Scientist: How does this nanobody sit on its target, a DUF4440 domain-containing protein from Actinacidiphila?

Target sequence: MGMDQVALEAALHDAEQRLQAAVRAGDAQELDRLLDDRVIYTGPDGSTMTKEEDLGAHRSRALAVEVFDQQDLHVTVVDSTGITRVLARLEGTAGGHPFKARLRYTRTWIHADGSWRVLAAHASAVPDLG

Starting design: QVQLVESGGGSAQPGGSLRLSCAVSGSLLNLSAIGWFRQAPGKQRELVARIRRKGGIINYADSVKGRFTISRDNGWNTVYLQSNSLKPEDSAVYYCNVKEFFGSISIFIDYWGQGTQVTVSS

Here is the predicted structure of the unmutated complex.
């Protein structure tokens, strides 16, 4: 028997926070635990990335996230499926280049074996308001 | 440190050919696409040709289709642009470009070479 709806939502909220913290820390071991092996990231231009490619970026220190300011986090749970949506402002370096971005993330999660893992992710760039 | 160095530019007669090369050094674990852009005086930089790593999809600008051919080596360390049937409107600085994708934060980084001049006499 699984957790009730409120508990599953709280656990998903916590899982999203752990994911963001792991990205900030470059913690590939924690990312490995939070990502389903089948996960595919899709970027704004349709480019894709697998779990192992993403972990490689963190392990190589090619990506360093210094600011990850979430503005809202919305959590939806239906049975074993979870969806997180978050608007975030990010700053850091990627491939030795500084970046600043404002993005809306949508992540689809699956609950199995007592934990939430990311199964799909997409982000859209959000233009700055004039 | 990723570095892109173009070569093979120069002058050509209308109808002539040039072969551009771009040497890519450094680690590119997250390479998403590699290609060529160009910029003529007073114009915006425009895509000429691009190869996406996933699926090998090639895109050409309409203005160069059938005349230009993009290719790369197996290791993604060199990209080429075979530019045939050159026209005066092909005169521009040609830039090599590599795009990296960092999926966990959905950020792209573009790397640019210093450019190589192509001049087609009128």
């Amino acid at each position: 028997m699984g957790m009730d709806q409120v508990a599953l939502e709280a656990a998903l909220h916590d899982a999203e926070q752990r994911l963001q913290a792991a990205v900030r820390a470059g913690d590939a071991q924690e990312l490995d635990r939070l990502l389903d092996d089948r996960v595919i990231y899709t970027g704004p231009d349709g480019s894709t990335m697998t779990k192992e490619e993403d972990l490689g970026a963190h392990r190589s220190r090619a990506l360093a996230v210094e600011v990850f300011d979430q503005q809202d986090l919305h959590v939806t749970v239906v049975d074993s499926t979870g969806i997180t949506r978050v608007l975030a402002r990010l700053e850091g370096t990627a491939g030795g280049h500084p970046f600043k971005a404002r993005l809306r993330y949508t992540r689809t999660w699956i609950h199995a074996d007592g934990s939430w893992r990311v199964l799909a992710a997409h982000a859209s760039a959000v233009p700055d308001l004039g | 440190q990723v570095q892109l160095v173009e070569s093979g530019g120069g002058s050509a007669q209308p109808g002539g050919s040039l072969r551009l090369s771009c040497a890519v050094s450094g680690s590119l674990l997250n390479l998403s696409a590699i290609g060529w852009f160009r910029q003529a005086p007073g114009k915006q930089r425009e895509l000429v040709a691009r190869i996406r790593r996933k699926g090998g999809i090639i895109n050409y600008a309409d203005s160069v289709k059938g005349r230009f051919t993009i290719s790369r080596d197996n290791g993604w360390n060199t990209v080429y642009l075979q530019s045939n049937s050159l026209k005066p409107e092909d005169s521009a600085v040609y830039y090599c470009n590599v795009k990296e994708f960092f999926g966990s934060i959905s950020i792209f980084i573009d790397y640019w070479g210093q450019g190589t001049q192509v001049t087609v006499s009128s």

Colleague: Mostly through CDR3. The binder's F101 lies against target G43, S47, T48 and M49, and its F102 against target A57, A62, L63 and A94. Binder S104 hydrogen-bonds to target D54 and H58, while binder I105 occupies a hydrophobic patch. From CDR2, K54 forms a salt bridge with target E53. Numbering is sequential along each chain, with no antibody scheme. All structures and binding effects here are computed, and none is measured.

Scientist: Taking that as the parent, what do G103S and S106R do together?

Colleague: They are predicted to be strongly deleterious, so the parent stays. Binder G103 only grazes target Y41, M49 and D54, and binder S106 brushes target T42, L103, Y105 and A123. With both enlarged, the nanobody has no reliable placement. Crowding is plausible, but neither change can be singled out.

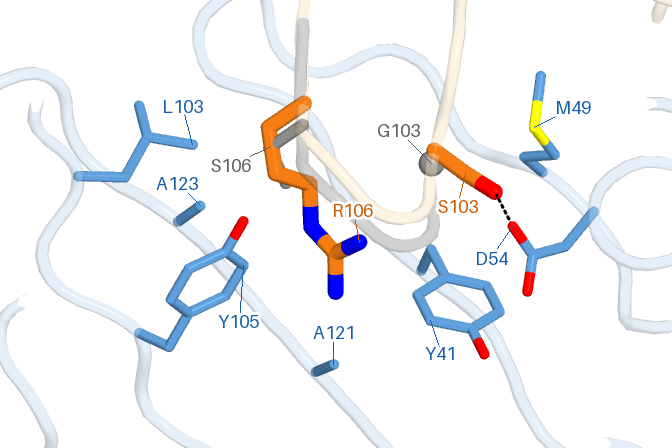
G103S and S106R near target Y41, M49, D54, L103 and Y105, with old side chains gray, new ones orange and target residues blue. Dashes in these pictures mark polar contacts in a single prediction; the text goes by what most predictions agree on, which may be fewer bonds.

Scientist: What about I105V with S106G?

Colleague: Predicted affinity rises, and this design becomes the parent. Binder I105 touches target L63, V65, L90 and F99. The shorter valine keeps target L63 and L90, along with the backbone hydrogen bond to target Y105. Glycine at binder 106, like serine, makes only glancing contact. Smaller residues may let the loop settle more comfortably, though the gain belongs to the pair.

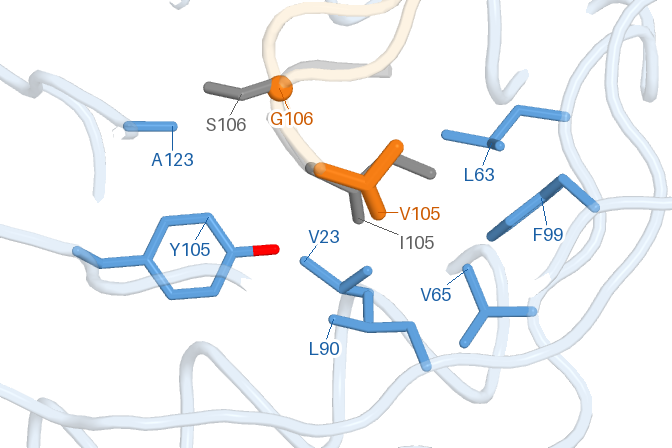
I105V and S106G with target L63, V65, L90, F99 and Y105.

Scientist: How do F102Y and S104N fare?

Colleague: The design is predicted to bind more weakly and is set aside. The tyrosine retains the phenylalanine's contacts and adds a hydrogen bond to the backbone of target G95. The asparagine rests against target Y41 and D54 and still bonds to D54, but loses serine's bond to target H58. Binder N30 also leaves target M49, and binder R53 loses its salt bridge to target E53. These losses may outweigh the new bond, whichever change causes them.

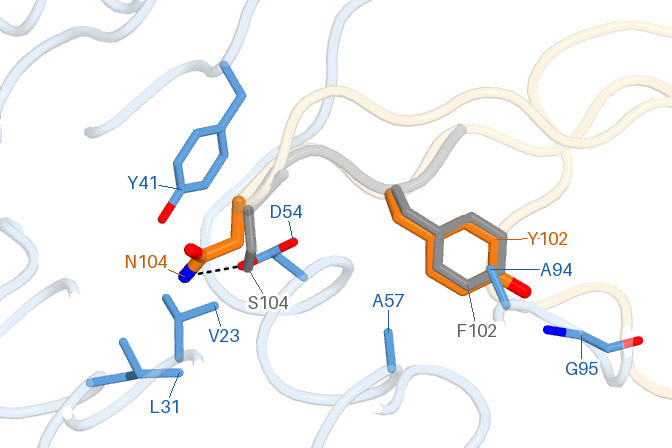
F102Y and S104N among target Y41, D54, A57, A94 and G95.

Scientist: And G103E alone?

Colleague: It is heavily disfavored by the calculation. Glycine lies lightly against target Y41, M49 and D54, whereas glutamate yields no dependable complex. Both added bulk and a negative charge near that aspartate could be responsible.

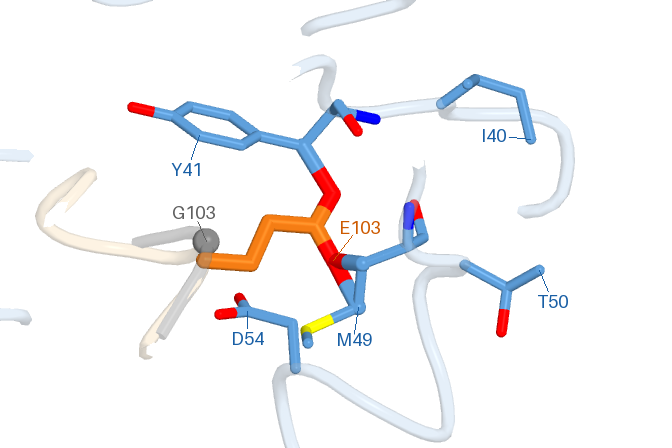
G103E beside target Y41, M49 and D54.

Scientist: What happens with S32N and G103M?

Colleague: Predicted affinity falls sharply, and neither is kept. In the parent, S32 of CDR1 sits at the edge of target S47. The new design has no trustworthy arrangement to inspect. Methionine is uncharged, which suggests a size problem at binder 103, although S32N may contribute.

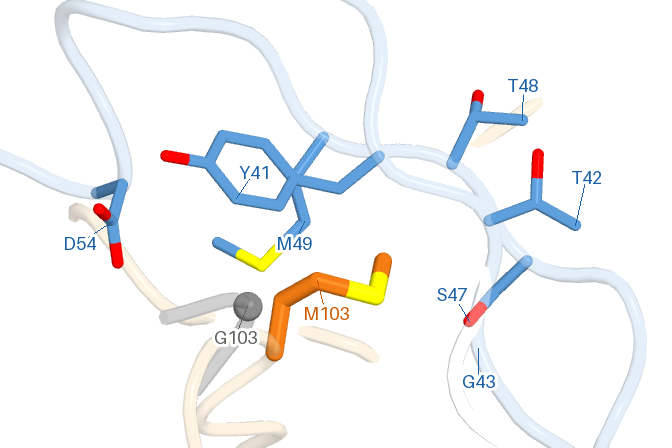
G103M with target Y41, S47, M49 and D54.

Scientist: And G103L by itself?

Colleague: It is predicted to bind far more weakly, again without a credible placement. Leucine might seem suited to target Y41 and M49, yet every replacement of this glycine, whether small, acidic or hydrophobic, appears in a much poorer design. I infer that the loop needs either the lack of a side chain or a backbone shape that glycine readily adopts.

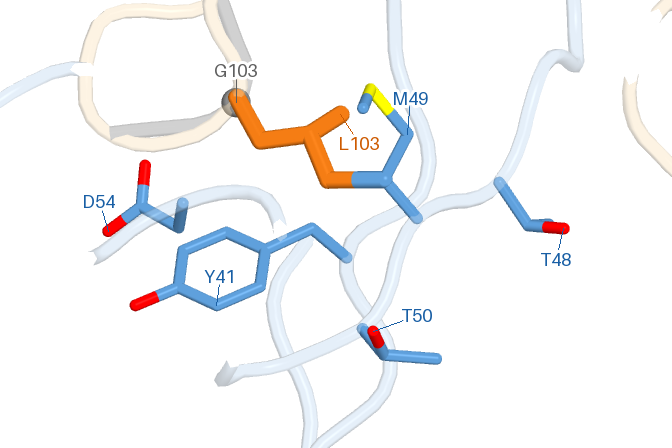
G103L next to target Y41, M49 and D54.

Scientist: What does K99R do?

Colleague: It is predicted to be beneficial and is carried forward. The lysine scarcely reaches target D45, while arginine forms a salt bridge with it. The charge is the same, so the longer reach and broad guanidinium group probably suit the carboxylate better. Elsewhere, binder S104 gains contact with target V23 and binder I107 with target L103, while binder F108 leaves target S47.

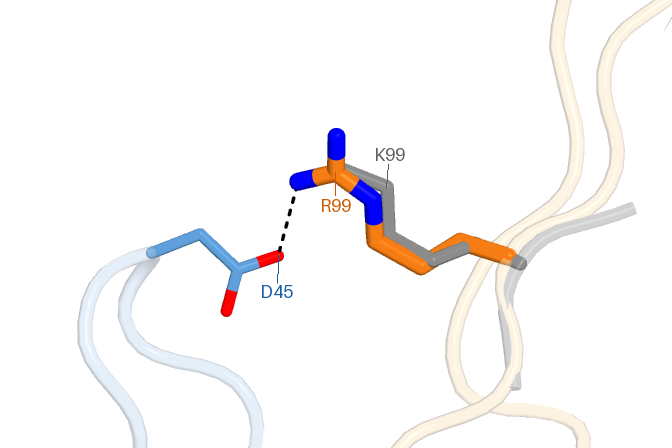
K99R and target D45.

Scientist: On that parent, how does F101Y compare?

Colleague: It is predicted to be neutral, so phenylalanine stays. The tyrosine still covers target G43, S47, T48 and M49 and adds a hydrogen bond to the G43 backbone, but drops target T42. Binder N30 and I107 lose their contacts with target M49 and L103, respectively, and binder S32 loses a hydrogen bond to target S47. Binder F108 picks up target G43. The gains and losses seem to cancel.

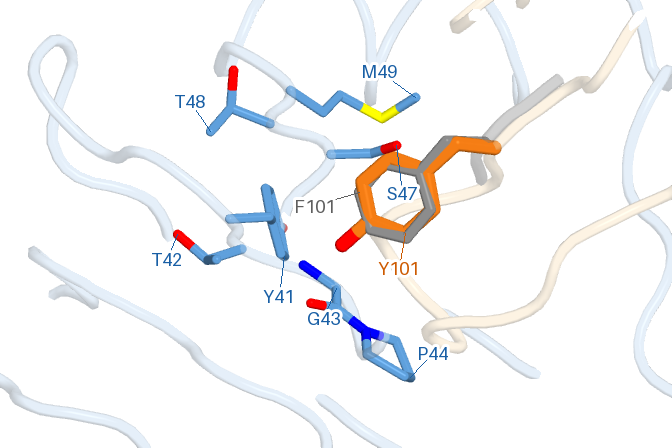
F101Y against target T42, G43, S47, T48 and M49.

Scientist: What about N30G together with G55T?

Colleague: This design is predicted to bind more tightly and becomes the parent. In CDR1, N30 rests on target M49, which glycine only skims. Position 55 in CDR2 has no lasting target contact with either residue, and binder I107 loses target L103. The contacts don't explain the gain, and neither change is isolated.

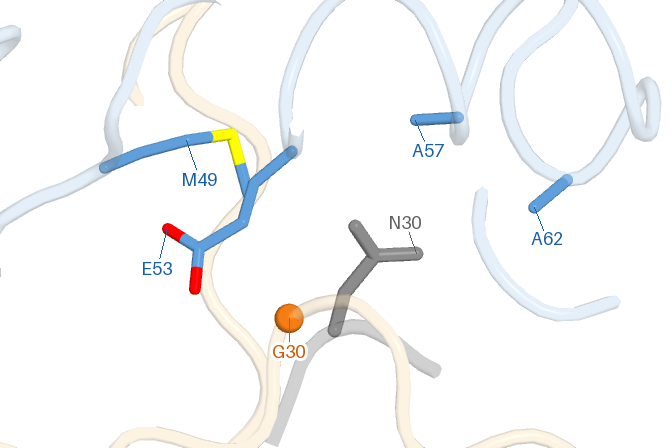
N30G near target M49, E53, A57 and A62.

Scientist: And F101I?

Colleague: Predicted affinity falls a long way, and the parent stands. The phenylalanine spreads across target Y41, T42, G43, S47, T48 and M49, of which isoleucine reaches only S47. Binder F108 also loses target P44. Since tyrosine is tolerated, these target strands appear to need a broad, flat ring, which a branched aliphatic side chain cannot supply.

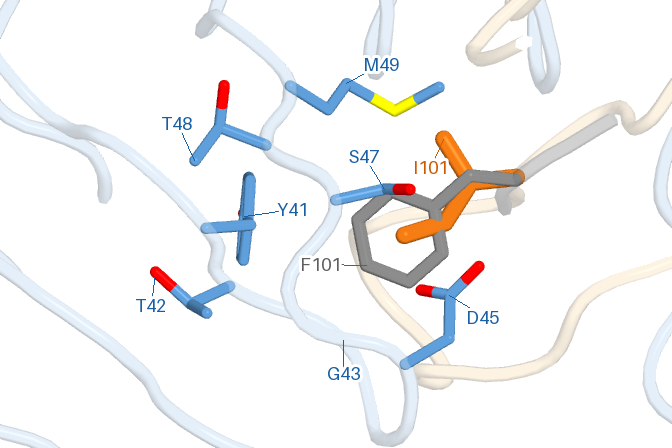
F101I with target Y41, T42, G43, S47, T48 and M49.

Scientist: How does F102L turn out?

Colleague: It is predicted to be strongly deleterious and is dropped. In the parent, the ring touches target A62, L63 and A94, while leucine meets only target A57. The neighboring loop contacts shift too: binder V105 exchanges target L90 for V23, binder S104 meets target Y41, and the backbone of binder G103 bonds to target D54. Those additions apparently cannot replace a ring spanning this hydrophobic surface.

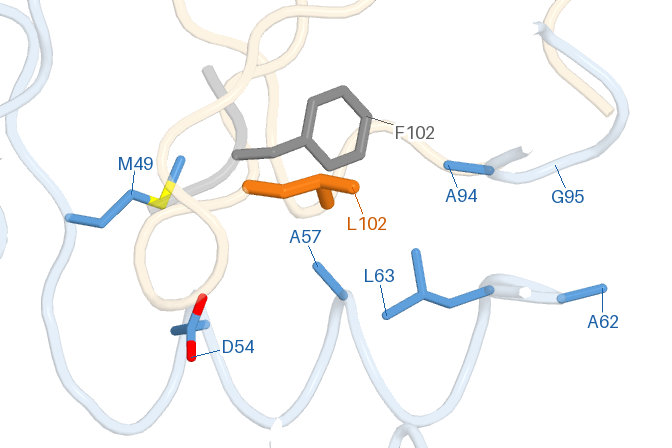
F102L among target A57, A62, L63 and A94.

Scientist: What about F108L?

Colleague: The calculation favors it, making it the new parent. Phenylalanine contacts target G43, P44 and D45, and leucine keeps P44 and D45. No new contact accounts for the improvement. Perhaps a smaller hydrophobic side chain fits more easily against this target loop, where binder R99 also reaches in.

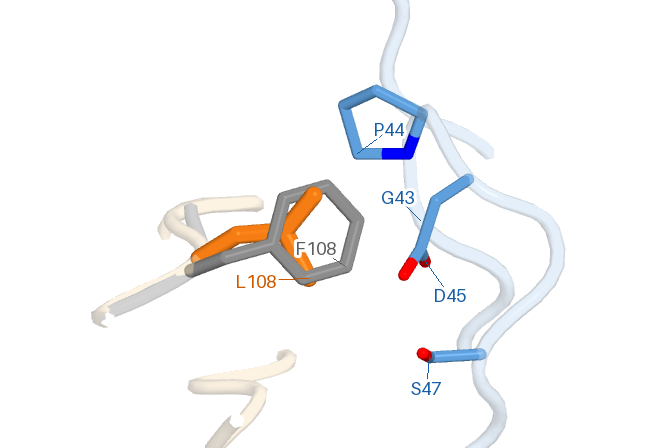
F108L beside target G43, P44, D45 and S47.

Scientist: What does I109V do?

Colleague: Predicted affinity is about the same, so isoleucine remains. Both residues lie against target A94 and H97, suggesting that isoleucine's extra carbon adds little.

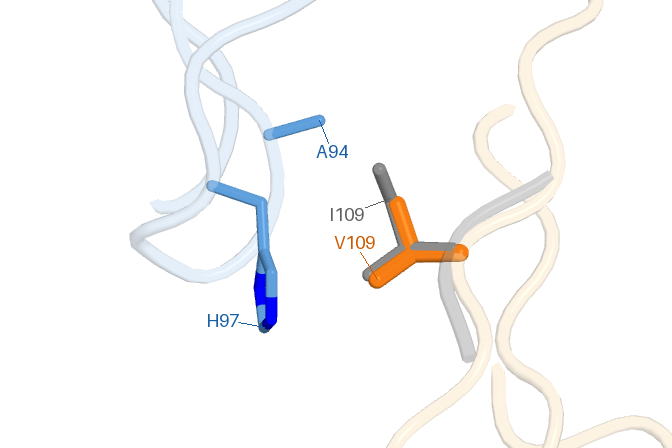
I109V with target A94 and H97.

Scientist: And E100L?

Colleague: It is predicted to be neutral and is not adopted. Neither glutamate nor leucine engages the target consistently, which may be why removing the charge matters little. Binder L29 gains contact with target A57, and binder F102 with target G95, without evident benefit.

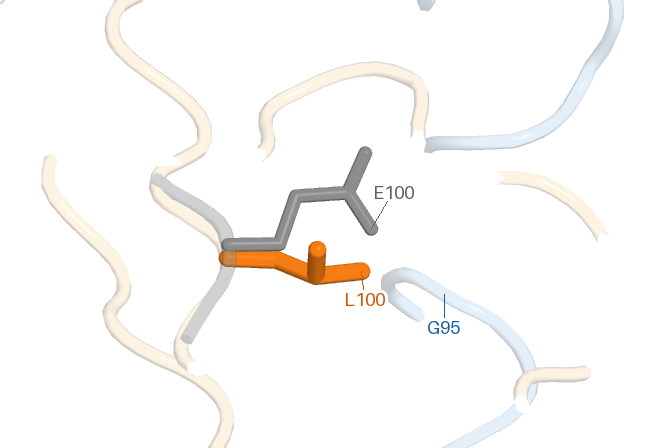
E100L and target G95.

Scientist: How does K54R compare?

Colleague: The calculation has no real preference, and lysine stays. Arginine preserves the salt bridge with target E53 but loses lysine's hydrogen bond to the backbone of target T48. The positive charge may be the more important feature here.

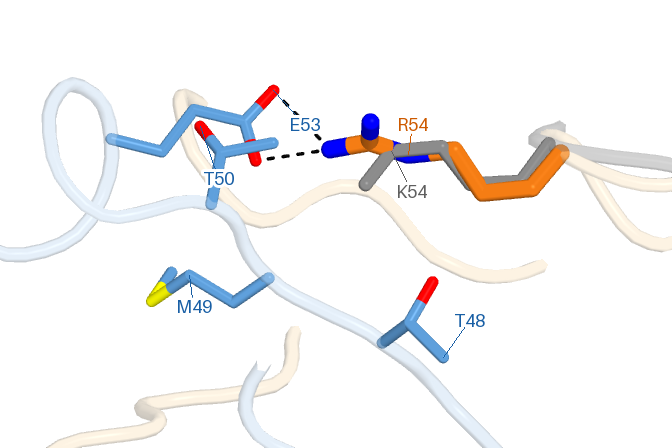
K54R near target T48 and E53.

Scientist: What about I34V combined with I109V?

Colleague: Predicted binding is essentially unchanged, as is the parent. Binder position 34 makes no persistent target contact before or after, and valine at 109 still meets target A94 and H97. An added contact between binder F102 and target G95 brings no apparent advantage.

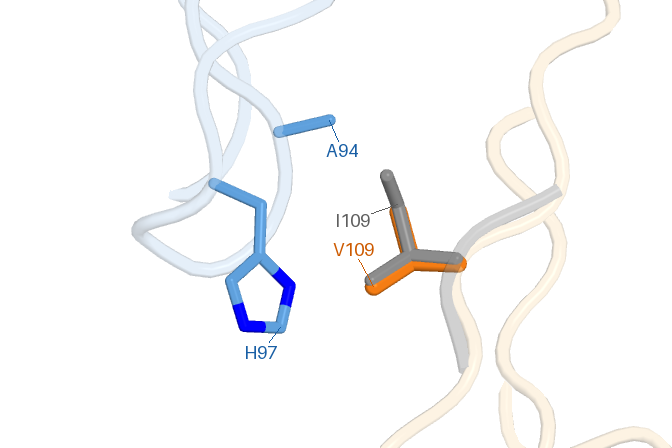
I109V alongside target A94 and H97.

Scientist: And E100L combined with I109V?

Colleague: Together they are predicted to be neutral, just as each is alone, and neither is retained. Binder 100 still lacks a steady partner, and the valine keeps target A94 and H97. The extra contacts of binder L29 and F102 seen with E100L alone return.

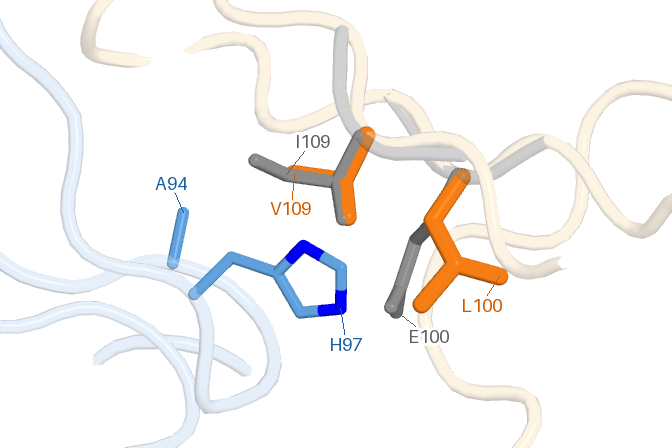
E100L and I109V with target A94 and H97.

Scientist: Which design is best overall?

Colleague: The one carrying N30G, G55T, K99R, I105V, S106G and F108L. It is predicted to bind far more tightly than the starting design, with a confidently modelled interface.

Final design: QVQLVESGGGSAQPGGSLRLSCAVSGSLLGLSAIGWFRQAPGKQRELVARIRRKTGIINYADSVKGRFTISRDNGWNTVYLQSNSLKPEDSAVYYCNVREFFGSVGILIDYWGQGTQVTVSS

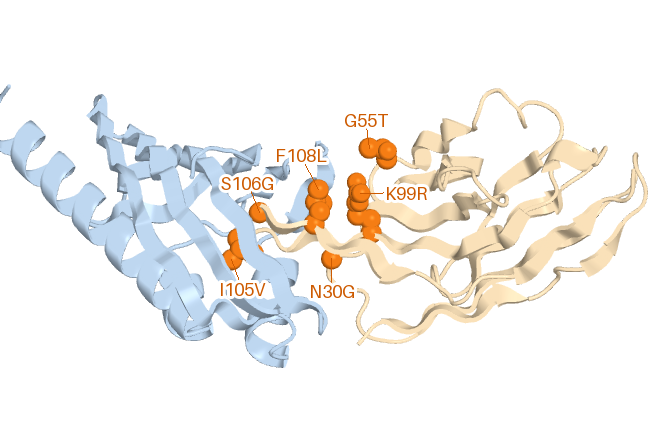
The whole final complex, with the target pale blue, the binder pale orange and side chains that differ from the start as orange spheres.

Scientist: So what does this target want from a binder?

Colleague: The predictions favor an interface carried by CDR3, with aromatic rings at binder 101 and 102. The first, phenylalanine or tyrosine, covers the target strands around G43 and M49. The second, phenylalanine, spans target A62, L63 and A94. Glycine follows at binder 103, then a serine that bonds to target D54 and H58. Valine and glycine are favored as a pair at binder 105 and 106, with the valine on target L63 and L90, and leucine is preferred to phenylalanine at binder 108.

Around that core, positive side chains meet the target's acids: arginine at binder 99 joins binder R52 at target D45, and lysine or arginine at binder 54 pairs with target E53. N30G and G55T are favored together for unclear reasons, while the changes tried at binder 34, 100 and 109 make little difference. The predictions argue against replacing the glycine at binder 103, exchanging either central ring for a branched aliphatic side chain, or combining F102Y with S104N.